User: The target is a DUF4258 domain-containing protein from Methanobrevibacter.

Target sequence: MTIRLDENNIIDFLHGCNKNQLRQTKHSNKRRKFRQILFDDICRLIIEESPINIEQEGSKKFDLTYDYNEEYNIYIVLAIKDKFINIVTQYIINK

Starting nanobody: QVQLQESGGGLVQPGGSLRLSCAASGTSLGFLHMGWYRQAPGKERELVASIFDNGDTEYAESVEGRFTISRDNVKNTLYLQMNSLKPEDTAMYYCRDRVSRSWGQGTQVTVSS

Folding the sequences together gives this model.
Amino acid sequence: MTIRLDENNIIDFLHGCNKNQLRQTKHSNKRRKFRQILFDDICRLIIEESPINIEQEGSKKFDLTYDYNEEYNIYIVLAIKDKFINIVTQYIINK
Amino acid sequence: QVQLQESGGGLVQPGGSLRLSCAASGTSLGFLHMGWYRQAPGKERELVASIFDNGDTEYAESVEGRFTISRDNVKNTLYLQMNSLKPEDTAMYYCRDRVSRSWGQGTQVTVSS
Repeated sequence: MTIRLDENNIIDFLHGCNKNQLRQTKHSNKRRKFRQILFDDICRLIIEESPINIEQEGSKKFDLTYDYNEEYNIYIVLAIKDKFINIVTQYIINK
Repeated sequence: QVQLQESGGGLVQPGGSLRLSCAASGTSLGFLHMGWYRQAPGKERELVASIFDNGDTEYAESVEGRFTISRDNVKNTLYLQMNSLKPEDTAMYYCRDRVSRSWGQGTQVTVSS
């Protein structure tokens, strides 16, 4: 990765990516009591929407919160490695 | 509004151990993604360790092998076991619920001979 990512440029970076750069990890694929989001919805949020909160966790990890609908926000942890965006985990959060 | 309260800090000699606790109260989203942070004088606050709801953990390189983050779901308490403490571990230590972005008040750890 030649681009130094931070909270100021991560959204433009993500919006320039396409779905085949996104990967779900084993952790993020597990169903949980409060996690029932289709992968396509997660990808749409990452590539097309702007999060309401961003927190950087070192140079390659970001905690993102998205406004999803009237009832829920979605919290997503991303790890960026080379040209791939790994979805470490996601949670459905009540508003 | 989740409220987080740390405890267990203190003065300890190099090579010693401490166990920090963080008790959660108030309206809670659960311990989905929690972290311990520290801030030494004149430095930025830094992530020390984090834990996901499934038990997966991550550590800063400077503490890996010496510190252990854990939690007790029955007591709603997050822990940081700190072994082989060094003077450079001296800092104010903070518990954080990373989903709600809530901070505790901090507990001081001082490692000095």

Advisor: All structures and binding effects here are computed, not measured, and reflect how a structure prediction model judges the interface.

User: Numbering each chain sequentially, round one changes the binder's F to S at position 52 in CDR2 and R to A at position 96 in CDR3. What happens?

Advisor: Predicted binding is weaker. F52 rests against the target's V77, V88 and T89, while R96 forms a salt bridge with its E55. The variant cannot be placed reliably, and losing either the hydrophobic ring or the charge could be responsible.

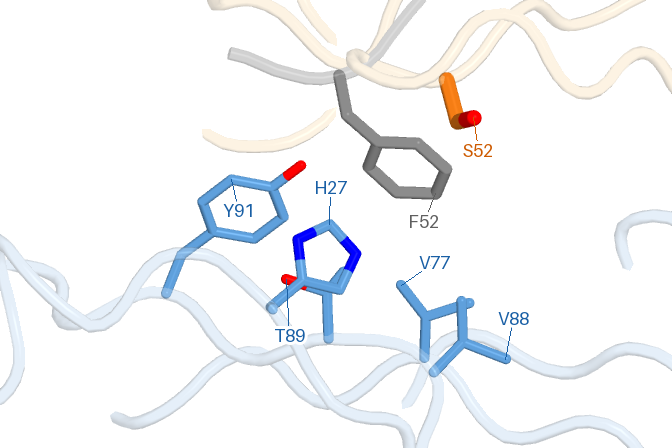
F to S at position 52 near the target's V77, V88 and T89, with the old side chain gray, the new one orange and target residues blue. The close-ups each come from a single predicted structure, whose polar contacts are dashed; the description keeps to bonds found in a majority of the models.

User: What about L to W at position 32, in CDR1?

Advisor: It scores below the template, still the starting design. L32 lies against the target's Y91 and hydrogen-bonds to it through the backbone. Tryptophan may be too bulky here, though its binding arrangement is uncertain.

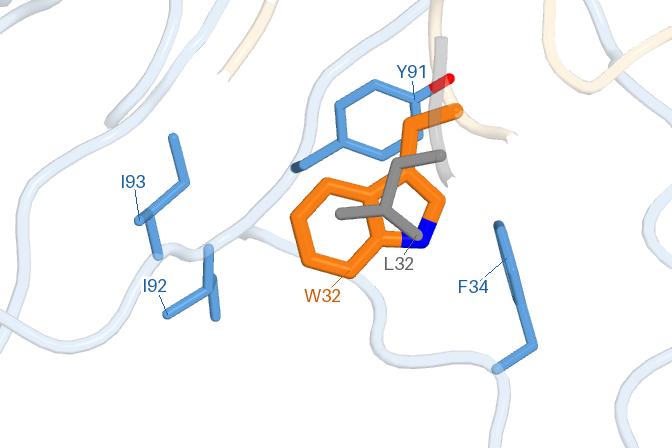
L to W at position 32, near the target's F34 and Y91.

User: And D to L at position 53 in CDR2, with R to P at position 101 in CDR3?

Advisor: The pair is predicted to be severely damaging. The binder's D53 forms a salt bridge with the target's R32 and a hydrogen bond with Y91, while R101 touches the target's N53. Leucine cannot make those polar bonds and proline restricts the backbone, but with no dependable pose, neither can be singled out.

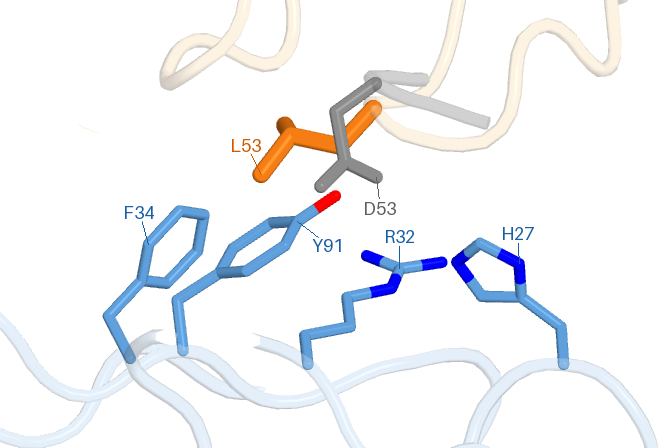
D to L at position 53, laid onto the earlier design's pose near the target's R32 and Y91.

User: Next come E to D at position 58 in CDR2, plus R to K at position 96 and V to P at position 99 in CDR3.

Advisor: By the model, this variant is less likely to bind. In the template, E58 pairs with the target's K61, R96 pairs with E55, and V99 nestles against Y75 and I93. The charges are conserved, so proline distorting the loop is plausible, but the variant's placement is too uncertain to tell.

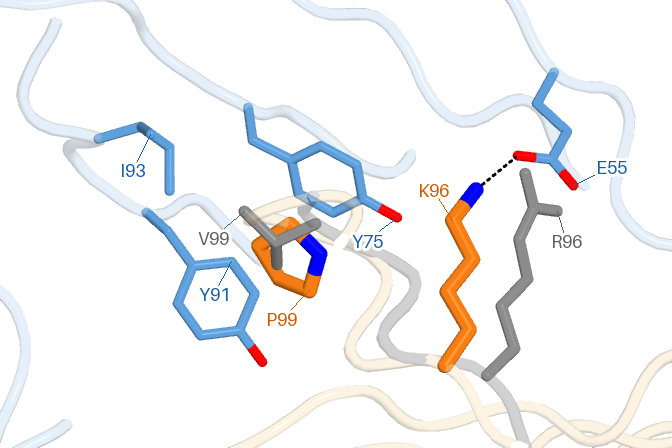
V to P at position 99 and R to K at position 96, near the target's E55, Y75 and I93.

User: How does R to K at position 98, in CDR3, fare?

Advisor: Predicted binding is stronger, and this becomes the template. Arginine forms salt bridges with the target's E57 and D63. Lysine keeps them and adds E55, suggesting that its compact charged tip fits this acidic cluster better.

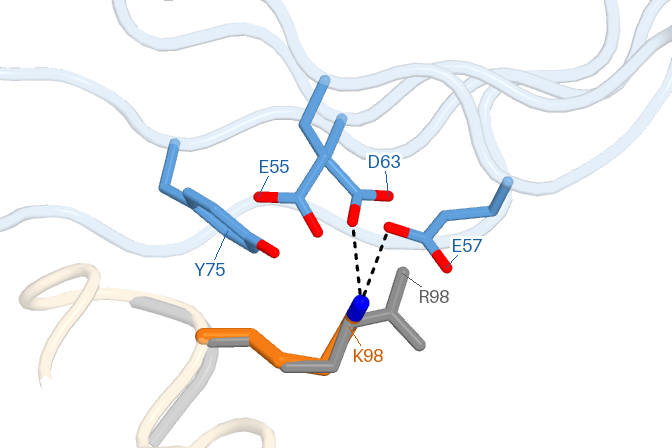
R to K at position 98, among the target's E55, E57 and D63.

User: Now take F to K at position 52 and D to E at position 53 in CDR2, with V to L at position 99 in CDR3.

Advisor: That scores far below the template and yields no trustworthy pose. Lysine brings a charge to where F52 covers the target's V77, V88 and T89, which is probably costly. The longer side chains could also disturb D53's bond to the target's Y91 and V99's fit against Y75 and I93.

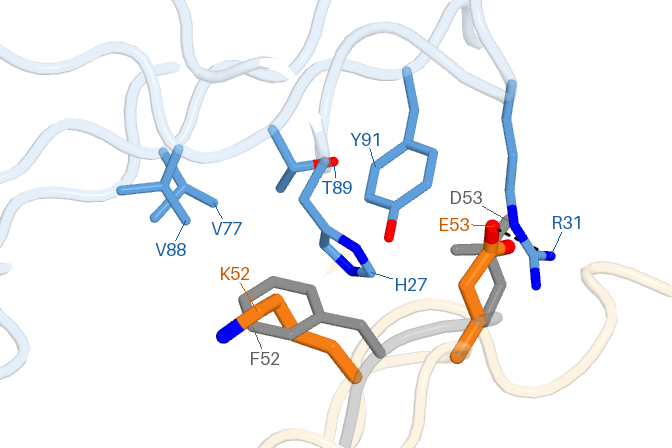
F to K at position 52 and D to E at position 53, near the target's V77, V88, T89 and Y91.

User: What about L to G at position 29 in CDR1 and N to F at position 54 in CDR2?

Advisor: Together they are predicted to be advantageous, and both enter the template. Neither residue at position 29 contacts the target consistently. F54 gives up asparagine's hydrogen bond to the target's H27 but lies against both H27 and T89, while the binder's F52 gains contact with Y91. Broader aromatic coverage may explain the gain, although glycine could contribute.

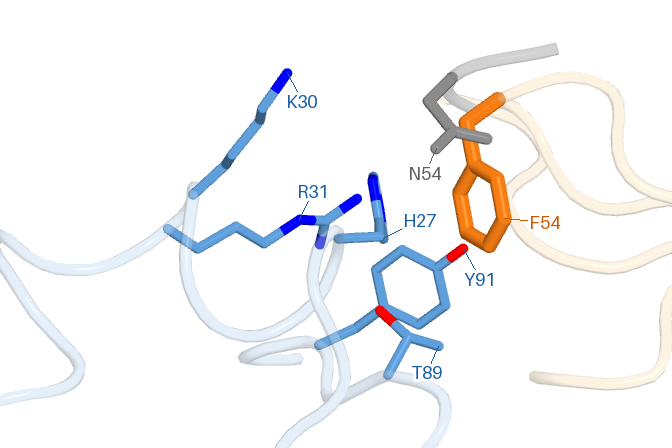
N to F at position 54, near the target's H27 and T89.

User: And G to E at position 29, E to N at position 58 and R to K at position 96, one in each CDR?

Advisor: This is expected to be a stronger binder, so all three carry forward. E29 hydrogen-bonds to the backbone of the target's N94, and K96 preserves the salt bridge to E55. N58 trades a salt bridge with K61 for a hydrogen bond to E57, removing a negative charge beside that acid. The binder's Y37 and S50 also gain contacts with E55 and E57, respectively. No one substitution can take the credit.

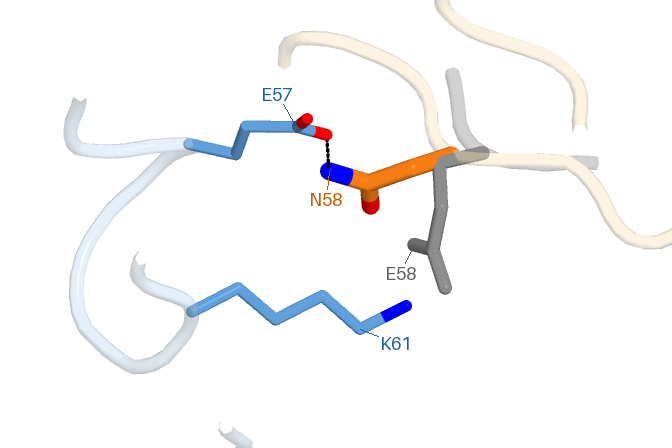
E to N at position 58, near the target's E57 and K61.

User: What follows from L to S at position 32 in CDR1, with S to N at position 50 in CDR2?

Advisor: Predicted binding is much weaker. N50 still hydrogen-bonds to the target's E57, but S32 only grazes Y91, without leucine's backbone bond. The binder's H33 shifts from the target's Y75 toward E57 and Y91. CDR1 seems to lose its seating, though either substitution may contribute.

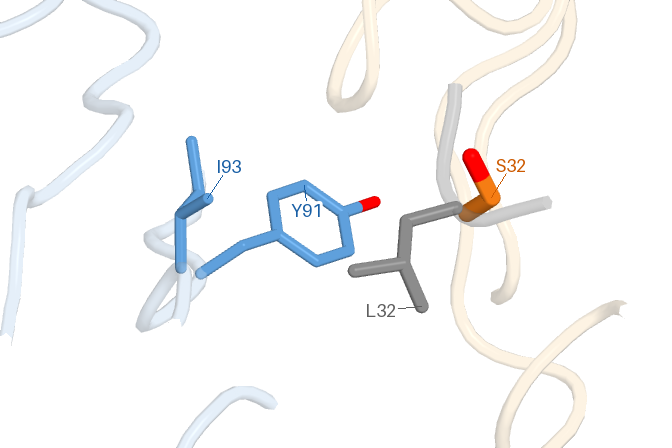
L to S at position 32, near the target's Y91 and I93.

User: What does L to W at position 32 do on the current template?

Advisor: It scores below this template too. Tryptophan reaches the target's F34 as well as Y91, but the backbone hydrogen bond disappears, and the binder's F52 and D53 lose their close fit with Y91. The large ring probably displaces its neighbors.

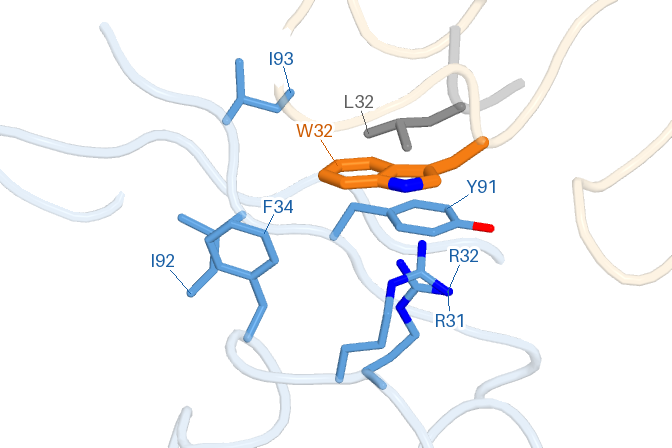
L to W at position 32, near the target's F34 and Y91.

User: And L to A at position 32?

Advisor: The substitution is predicted to be damaging. Alanine keeps both the backbone bond and contact with the target's Y91, yet F52 and D53 again sit less snugly there, and E29 loses its bond to the target's N94. Leucine's intermediate size seems to support the surrounding contacts.

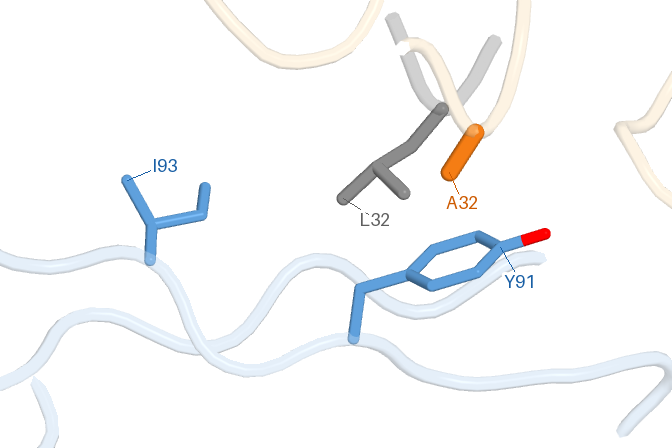
L to A at position 32, near the target's Y91 and I93.

User: How about R to D at position 101, in CDR3?

Advisor: The model makes it less likely to bind. Arginine leans on the target's N53, whereas aspartate finds no lasting partner, and the binder's E29 again loses its bond. A short acid may be poorly suited to this acidic face.

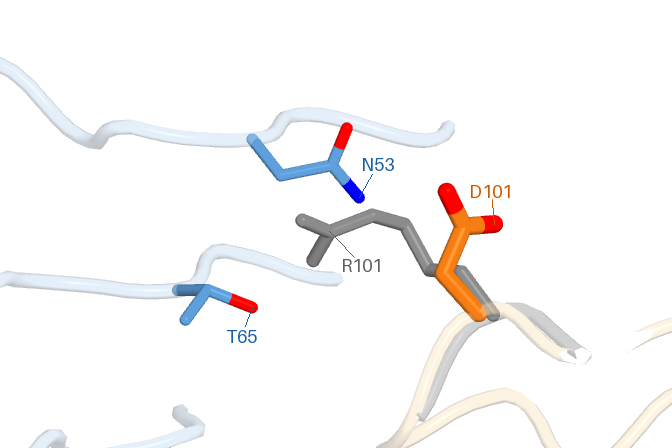
R to D at position 101, near the target's N53 and T65.

User: Back in CDR2, what does F to I at position 54 do?

Advisor: A weaker binder is expected. Isoleucine touches the target's K30 instead of H27 and T89, suggesting that the flat ring matters beyond being hydrophobic.

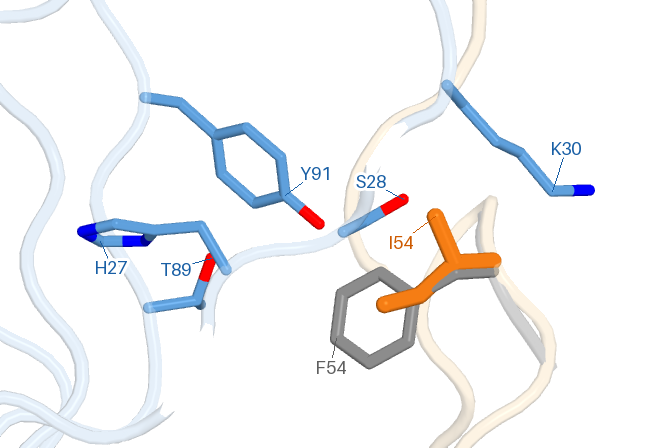
F to I at position 54, near the target's H27, K30 and T89.

User: And S to R at position 50 with D to P at position 53, both in CDR2?

Advisor: They score far below the template. R50 swaps a hydrogen bond to the target's E57 for a salt bridge with D63, and P53 touches Y91 without hydrogen-bonding to it. The binder's L32 loses Y91 altogether, while H33 moves there from Y75. The new salt bridge apparently cannot offset this rearrangement.

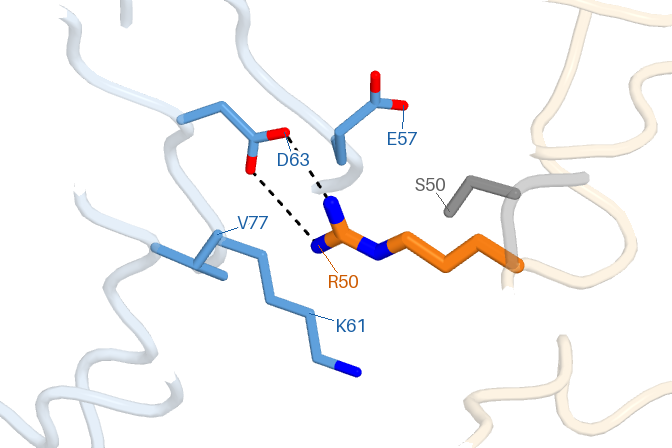
S to R at position 50, near the target's E57 and D63.

User: What about F to K at position 54?

Advisor: Predicted binding weakens. Lysine makes no persistent contact in place of the ring's fit against the target's H27 and T89, which again points to an aromatic preference.

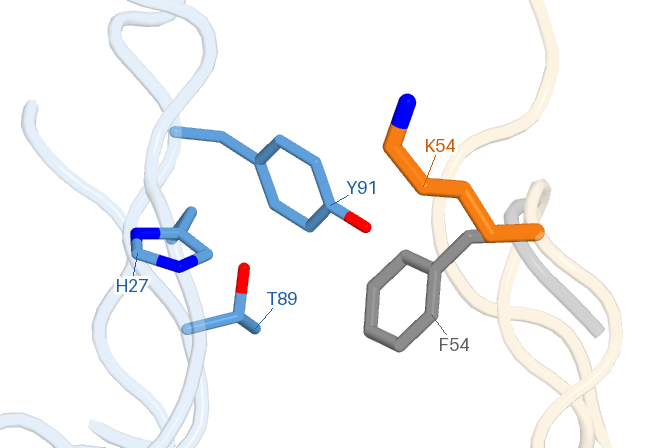
F to K at position 54, near the target's H27 and T89.

User: And E to S at position 29, in CDR1?

Advisor: It is predicted to be tolerated, scoring about level with the template, which stays unchanged. Serine only brushes the target's I93, so glutamate's bond to N94 appears dispensable.

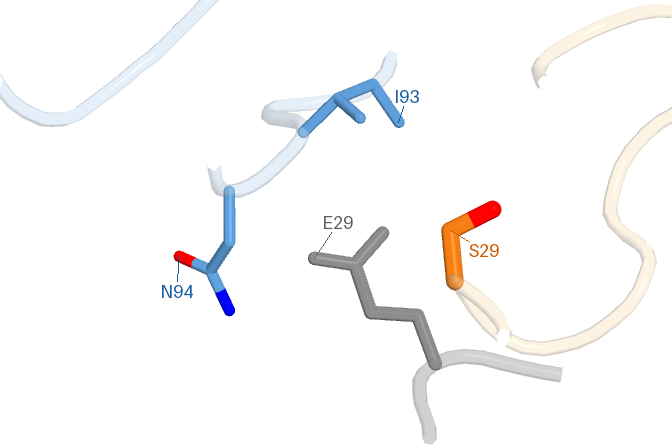
E to S at position 29, near the target's I93 and N94.

User: Which design comes out best?

Advisor: The round eight template, whose predicted binding is far stronger than the starting design's. It carries E29, F54, N58, K96 and K98, and its interface is modelled with confidence.

Final sequence: QVQLQESGGGLVQPGGSLRLSCAASGTSEGFLHMGWYRQAPGKERELVASIFDFGDTNYAESVEGRFTISRDNVKNTLYLQMNSLKPEDTAMYYCKDKVSRSWGQGTQVTVSS

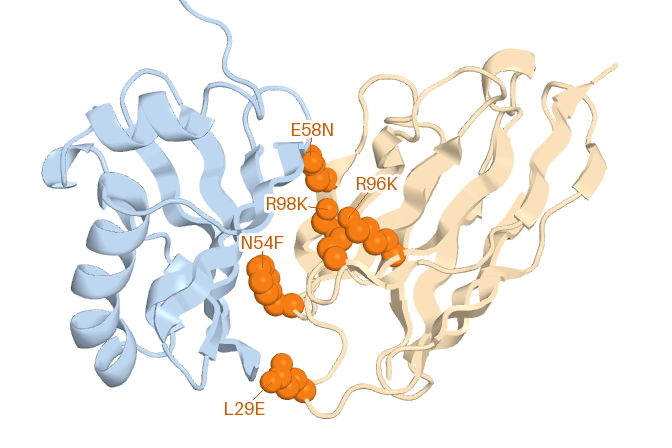
The final complex, with the target pale blue, the binder pale orange and side chains that differ from the start as orange spheres.

User: What does this target want from a binder?

Advisor: The predictions favor nonpolar cover around the target's Y91: a medium-sized leucine at binder position 32, F52 extending over V77, V88 and T89, and an aromatic ring at 54 against H27 and T89. D53 and H33 add hydrogen bonds to the target's Y91 and Y75, and V99 lies against Y75 and I93.

At the target's acidic E55, E57 and D63, they favor lysine at binder position 98, accompanied by K96 and the neutral, polar Y37, S50 and N58. Position 29 accepts glutamate or serine.

They disfavor tryptophan or alanine at 32, isoleucine or lysine at 54, and aspartate at 101. Serine at 32, replacements at 52 and 53, larger residues at 50 and loop prolines also look risky, though these appear only in combined substitutions.